# Shaping a minibinder against a SeqA N-terminal domain protein

The target is the negative modulator of initiation of replication SeqA N-terminal domain-containing protein from *Aurantimonas coralicida*.

Target sequence: MKTIDIDIEVHKRIEADRTAFEETENEILRRLLGLPKFDCHQAIKGNFDESGGRAAWSSGGVSLSHGSQLEMHYGGRKIEAKIDDGAILYNGERYKAPSPAAIKAVVDCGGPPAARNGWNDWSVLLPNGTKRSISSMR

Starting binder: SINYVYIIAGDDKVVKIPEEDLLSIEKVLDDENDSKALLVKTKSGKEYLLKAKDPDDDFAVIIGKKIIDLNN

In silico complex, binder last:
Amino acid sequence: MKTIDIDIEVHKRIEADRTAFEETENEILRRLLGLPKFDCHQAIKGNFDESGGRAAWSSGGVSLSHGSQLEMHYGGRKIEAKIDDGAILYNGERYKAPSPAAIKAVVDCGGPPAARNGWNDWSVLLPNGTKRSISSMR
Amino acid sequence: SINYVYIIAGDDKVVKIPEEDLLSIEKVLDDENDSKALLVKTKSGKEYLLKAKDPDDDFAVIIGKKIIDLNN
Repeated sequence: MKTIDIDIEVHKRIEADRTAFEETENEILRRLLGLPKFDCHQAIKGNFDESGGRAAWSSGGVSLSHGSQLEMHYGGRKIEAKIDDGAILYNGERYKAPSPAAIKAVVDCGGPPAARNGWNDWSVLLPNGTKRSISSMR
Repeated sequence: SINYVYIIAGDDKVVKIPEEDLLSIEKVLDDENDSKALLVKTKSGKEYLLKAKDPDDDFAVIIGKKIIDLNN
């Protein structure tokens, strides 16, 4: 994702063309520039921050897009995972649920094979640079 | 050394048994009670019924260094 600074006059022009609250500025700008409507067949190289037709992971009312980055902490270490086409991918293994992934991560770090709530352990890194526990999104 | 199987339900229930004693692990759904559980049978004859405390709780099974994801 790339950001640009715009002045108030540019902002006012963008908003003057808005047709719905949920419409993004990117959608407005694409319309103003005469670009085709965004859809799933737009051969997007989503190797950064776009899903490109890959599935989100959904469970318990939470949906995380393909490519979403996850992290947790154990023993002073940061442990990373990601959403890969509908699953939690940790250390080359795909998981349907957060707790098995968290338990494996802890065991891999030398911790005990004990009960833990992976919904509280894993946080998603949001595009704005903040982190939220996935349990807070339920 | 002895390898153990750990069967975990949510964040508060663990069963630890020797791997050689494990006979079966079965998912049991009780629609009438809206409960999800694992039924663990052992070769020694002991059985464990692990019920999830929350319908959204996760199960995990650890055998040695491997994790088995029984969630759907």

Every structure here, and every gain, loss or lack of change, is a computational estimate rather than a measurement.

## The binder's loops and nearby strands

The first design combines D56Q and D58Y, removing two negative charges from a binder loop. Neither aspartate has known contacts, because the starting binder cannot be placed reliably on the target. The predicted effect is negative. The variant cannot be placed either, so no contacts explain the loss.

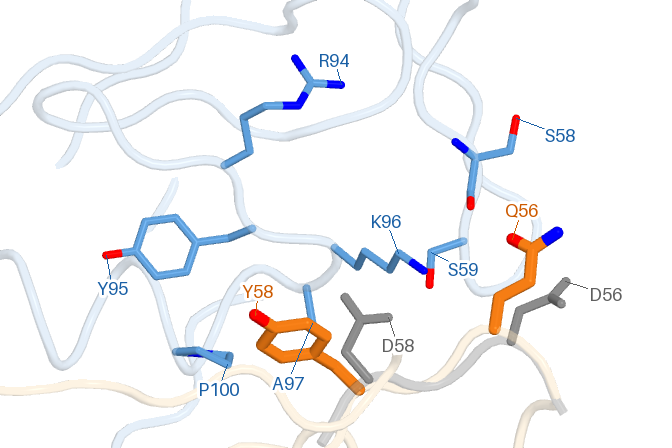
D56Q and D58Y near target Tyr95, Lys96, Ala97 and Pro100, with old side chains gray, new ones orange and target residues blue. Each close-up shows one of several predicted models, with close polar atoms joined by dashes; only those that persist from model to model count as bonds in the text.

Again from the start, D56L makes the same loop more hydrophobic, while I62Y puts an aromatic ring on strand 6. This is a poorer predicted binder, with its position still uncertain.

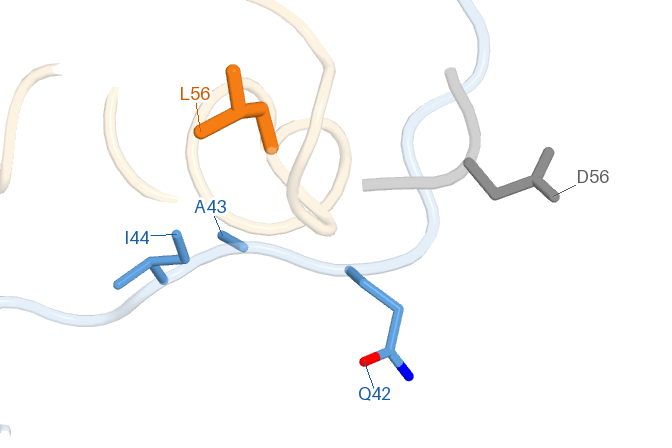
D56L near target Gln42, Ala43 and Ile44, with the old binder overlaid on the new pose.

G10L and D58P each restrict a binder loop, one by removing a flexible glycine and the other by adding a proline. The predicted effect is negative, and no dependable binding mode emerges to show why.

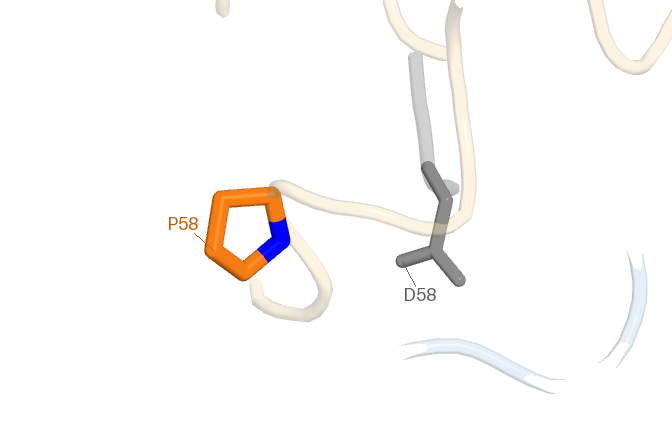
D58P, with no target residue near enough to draw.

V14E adds a charge to strand 2, and I62F adds a ring to strand 6. The pair makes a poorer predicted binder, again without a trustworthy placement. The starting sequence remains the running best.

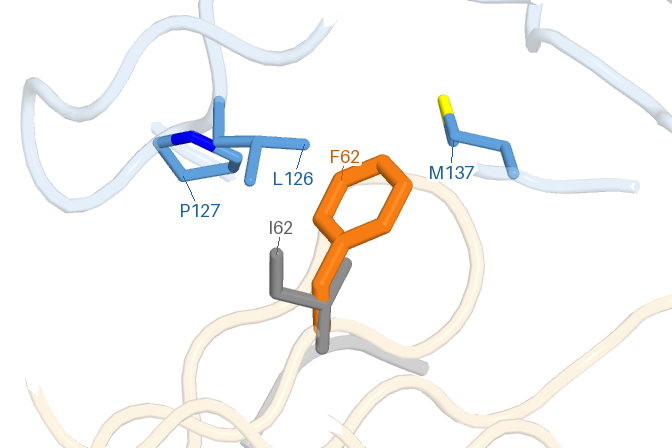
I62F near target Leu126, Pro127 and Met137, with the old binder overlaid on the new pose.

## Strand 7 and the loop before it

I67V trims one carbon from binder Ile67, which has no established partners. The result is a far better predicted binder and becomes the running best. The complex is now well defined, with Val67 resting against target Pro100, Ile103 and Lys104. These helix residues offer a proline ring, a branched hydrocarbon and the nonpolar stem of a lysine. Valine probably fits snugly where isoleucine is a little too large.

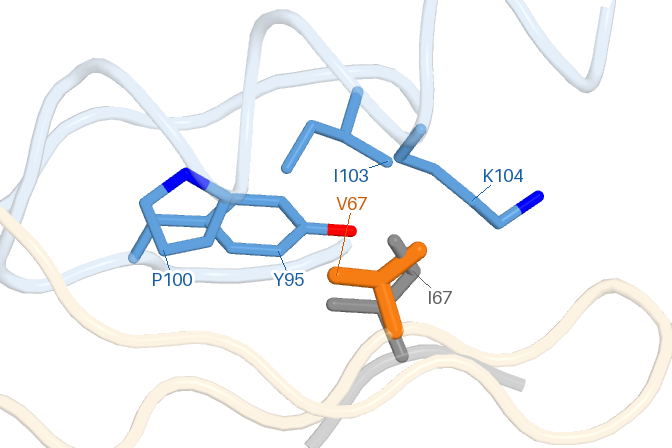
I67V beside target Tyr95, Pro100, Ile103 and Lys104.

K65F replaces a binder loop lysine that touches target Val107 and hydrogen-bonds through its backbone to target Lys104. The predicted effect is strongly negative, and the binder loses its defined position. Phenylalanine has the same backbone groups, so the side chain is the likely problem. A rigid ring may not fit where lysine can bend and keep its charged tip in water.

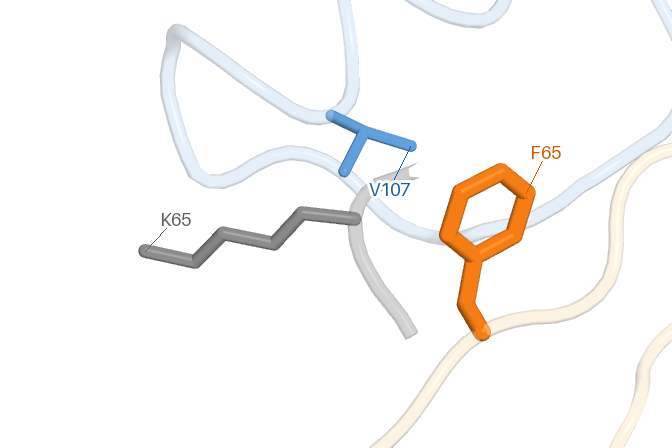
K65F near target Val107, overlaid on the earlier design's pose.

## Strand 1 and the binder's loops

Y6H comes together with D58E. Binder Tyr6 lies against target Pro113. Binder Asp58 contacts target Ala97, Ser99 and Pro100, hydrogen-bonding to Ser99, including its backbone, and to Trp119. This design is a better predicted binder, and both edits carry forward. His6 still meets Pro113, while Glu58 keeps the hydrogen bonds but leaves Pro100. A carboxylate suits these donor groups, and the longer glutamate may reach them more comfortably, although this design alone cannot separate the edits.

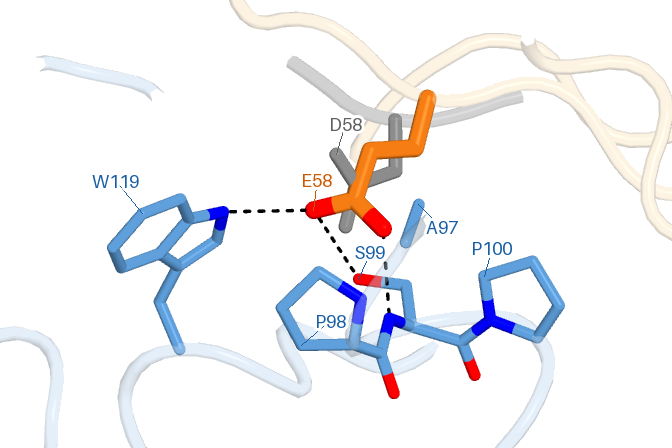
D58E beside target Ala97, Ser99, Pro100 and Trp119.

D11S and S35P alter two binder loops. Asp11 only grazes target Ala115, Arg116 and Asn117, and Ser35 has no lasting partner. The predicted effect is positive, making this the running best. Ser11 just brushes Ala115, and Pro35 makes no sustained contact, so the interface offers little explanation. Proline may steady its loop, but either edit could be responsible.

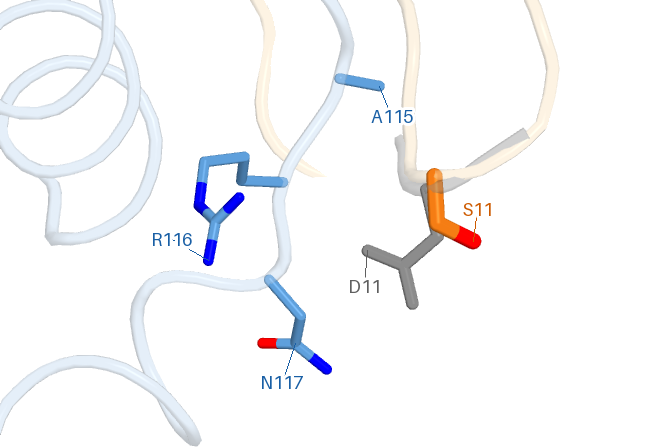
D11S near target Ala115, Arg116 and Asn117.

H6Y restores tyrosine where binder His6 touches target Pro113. The predicted effect is neutral, so His6 stays. Tyr6 makes the same contact, suggesting that either flat ring can lie against the proline. It also points to D58E as the likelier source of the gain seen alongside Y6H.

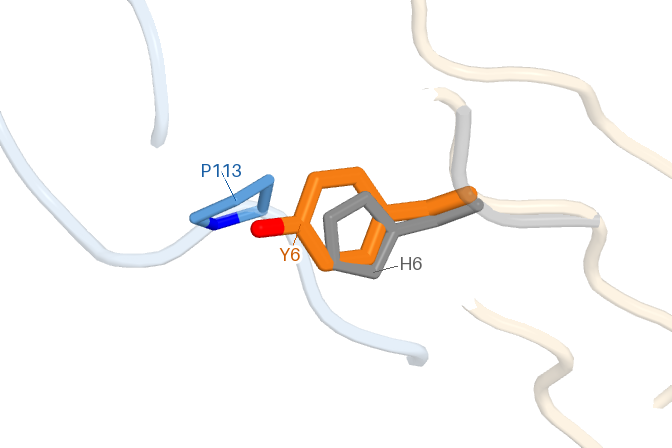
H6Y beside target Pro113.

## The side chains at 62 and 67

I62P and V67I edit two hydrophobic binder residues. Ile62 contacts target Ile103 and Pro113, and Val67 contacts target Pro100, Ile103 and Lys104. Together they give a far poorer predicted binder that can no longer be placed reliably. Proline lacks the backbone NH that a strand uses to pair with its neighbor, and Ile67 restores the residue present in every early, unplaced design. Either could account for the loss.

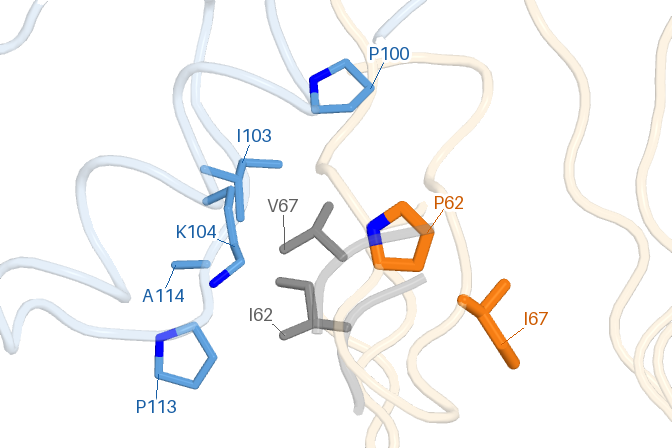
V67I and I62P near target Pro100, Ile103, Lys104 and Pro113, overlaid on the earlier design's pose.

V67T swaps a methyl group for a hydroxyl in the binder side chain facing target Pro100, Ile103 and Lys104. The predicted effect is strongly negative, and the docking becomes uncertain. Threonine is nearly valine's shape, so polarity is the probable cause: burying a hydroxyl without a hydrogen-bond partner is costly. Taken with isoleucine, this suggests that the site is selective about both size and chemistry.

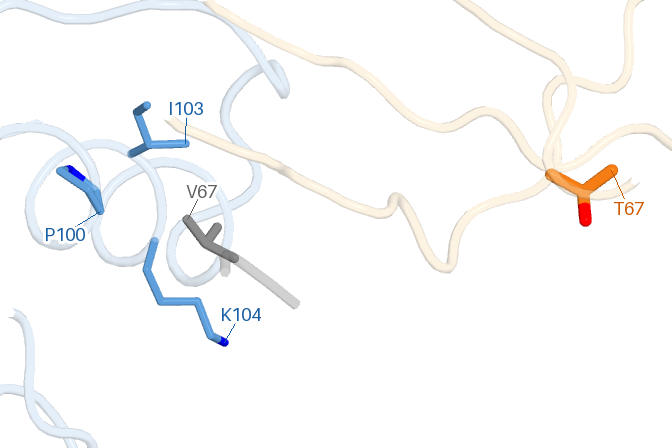
V67T near target Pro100, Ile103 and Lys104, overlaid on the earlier design's pose.

K13Q is paired with I62V. Binder Lys13 has no persistent contact, while Ile62 touches target Ile103 and Pro113. This is a better predicted binder and the new running best. Gln13 skims target Ala115, and Val62 keeps only Pro113. Meanwhile, binder Ile8 gains contact with target Ile103 and Ala114, and binder Ser11 with target Asn117. The smaller valine may let strand 1 settle closer, though removing the lysine's charge could also contribute.

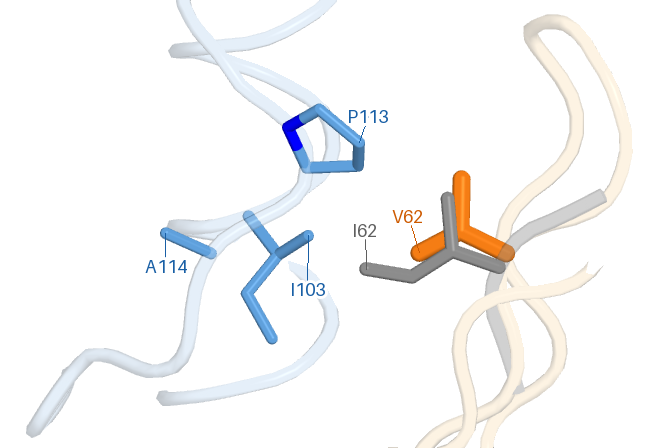
I62V beside target Ile103, Pro113 and Ala114.

## The binder's C-terminal stretch

D69Y replaces a binder aspartate that hydrogen-bonds to the backbone of target Lys96 and Ala97 and rests against Lys96 and Pro100. The design is a much poorer predicted binder, with no clear binding mode. A compact carboxylate is well suited to accepting hydrogen bonds from a loop's backbone NH groups, an arrangement that bulky tyrosine is unlikely to reproduce.

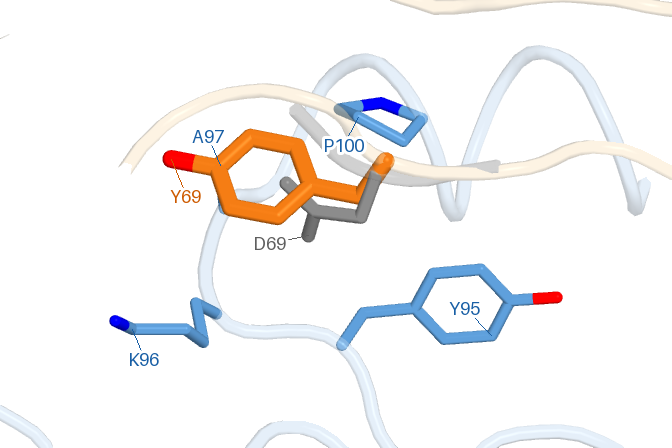
D69Y near target Tyr95, Lys96, Ala97 and Pro100.

D69N neutralizes that same aspartate, while N72Q lengthens the binder's terminal residue, which only grazes target Lys96. The predicted effect is strongly negative. Asn69 keeps target Pro100 but loses the backbone hydrogen bonds, and binder Lys65 loses its bond to target Lys104. Gln72 now leans on Lys96 and binder Glu58 touches Pro100, without making up the difference. The lost bonds suggest that position 69 needs a carboxylate as well as a small size, although N72Q may share the blame.

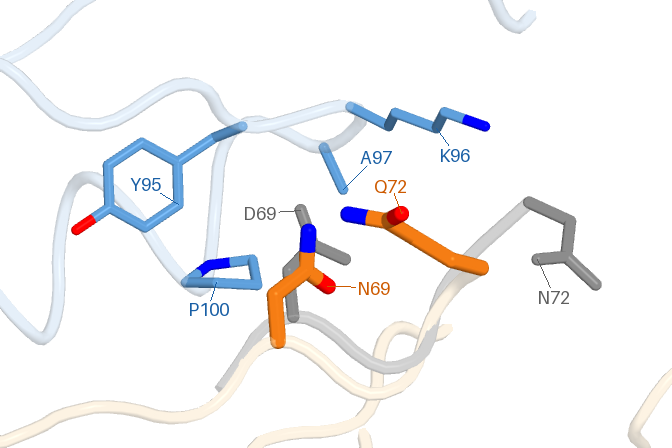
D69N and N72Q near target Tyr95, Lys96, Ala97 and Pro100.

## The face of strands 1, 2 and 6

V14Y and A60Q enlarge two small binder residues. Val14 sits against target Ala114 and Ala115, and Ala60 against target Pro100. The outcome is a far poorer predicted binder whose placement is unresolved. Either larger side chain could hold the surfaces apart, and their effects cannot be separated.

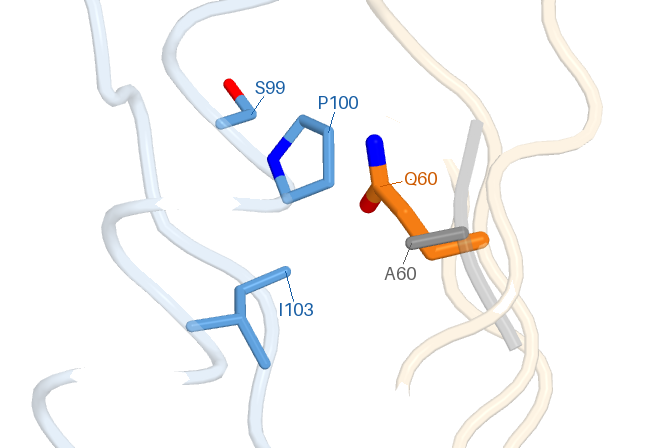
A60Q near target Ser99, Pro100 and Ile103.

I8W puts a large ring system where binder Ile8 meets target Ile103, Ala114 and Ala115. The predicted effect is strongly negative. Trp8 keeps those partners and reaches target Arg116, and binder Asp69 picks up target Tyr95, but binder Val14 loses Ala114 and Ala115. The tryptophan probably wedges strand 2 away from the target loop, showing how one residue can gain contact at the expense of the overall fit.

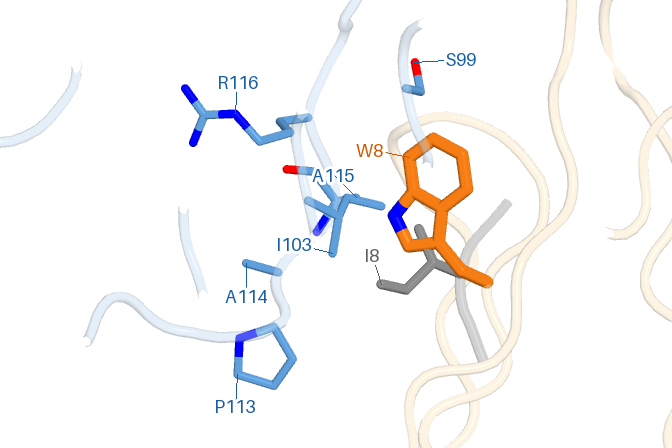
I8W beside target Ile103, Pro113, Ala114, Ala115 and Arg116.

## What the predictions favor

The overall best design carries Y6H, D11S, K13Q, S35P, D58E, I62V and I67V. It has a confidently modelled interface and is a far better predicted binder than the start.

Final binder: SINYVHIIAGSDQVVKIPEEDLLSIEKVLDDENDPKALLVKTKSGKEYLLKAKDPDDEFAVVIGKKVIDLNN

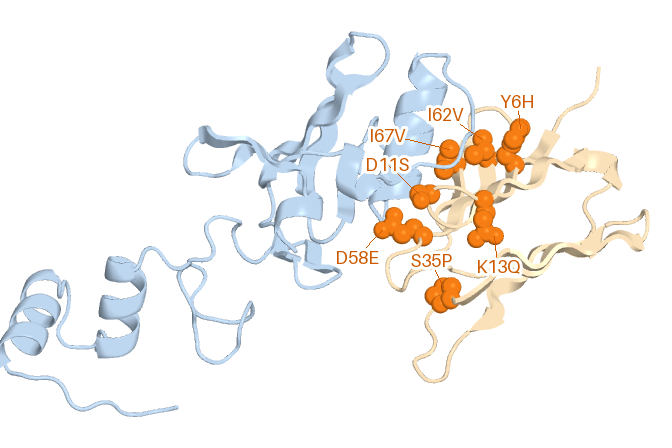
The final complex, with the target pale blue, the binder pale orange and side chains that differ from the start shown as orange spheres.

The predictions favor compact, nonpolar binder side chains against the target's Pro100–Lys104 helix segment and Pro113–Ala115 loop. Val67 has the clearest support, accompanied by Ile8, Val14, Ala60 and Val62. At binder position 6, histidine and tyrosine serve about equally against target Pro113.

Around this patch, the predictions favor carboxylates: binder Asp69 for the backbone of target Lys96 and Ala97, and binder Glu58 for target Ser99 and Trp119. Binder Asp56 also forms a salt bridge with target Arg138, though its contribution is never isolated. The flexible binder Lys65 is worth keeping beside target Lys104 and Val107.

They disfavor extra size or polarity at binder position 67 and large aromatics at 8, 65 or 69. On the weaker evidence of paired edits, they also disfavor neutralizing 69, enlarging 14 and 60, and placing proline at 62.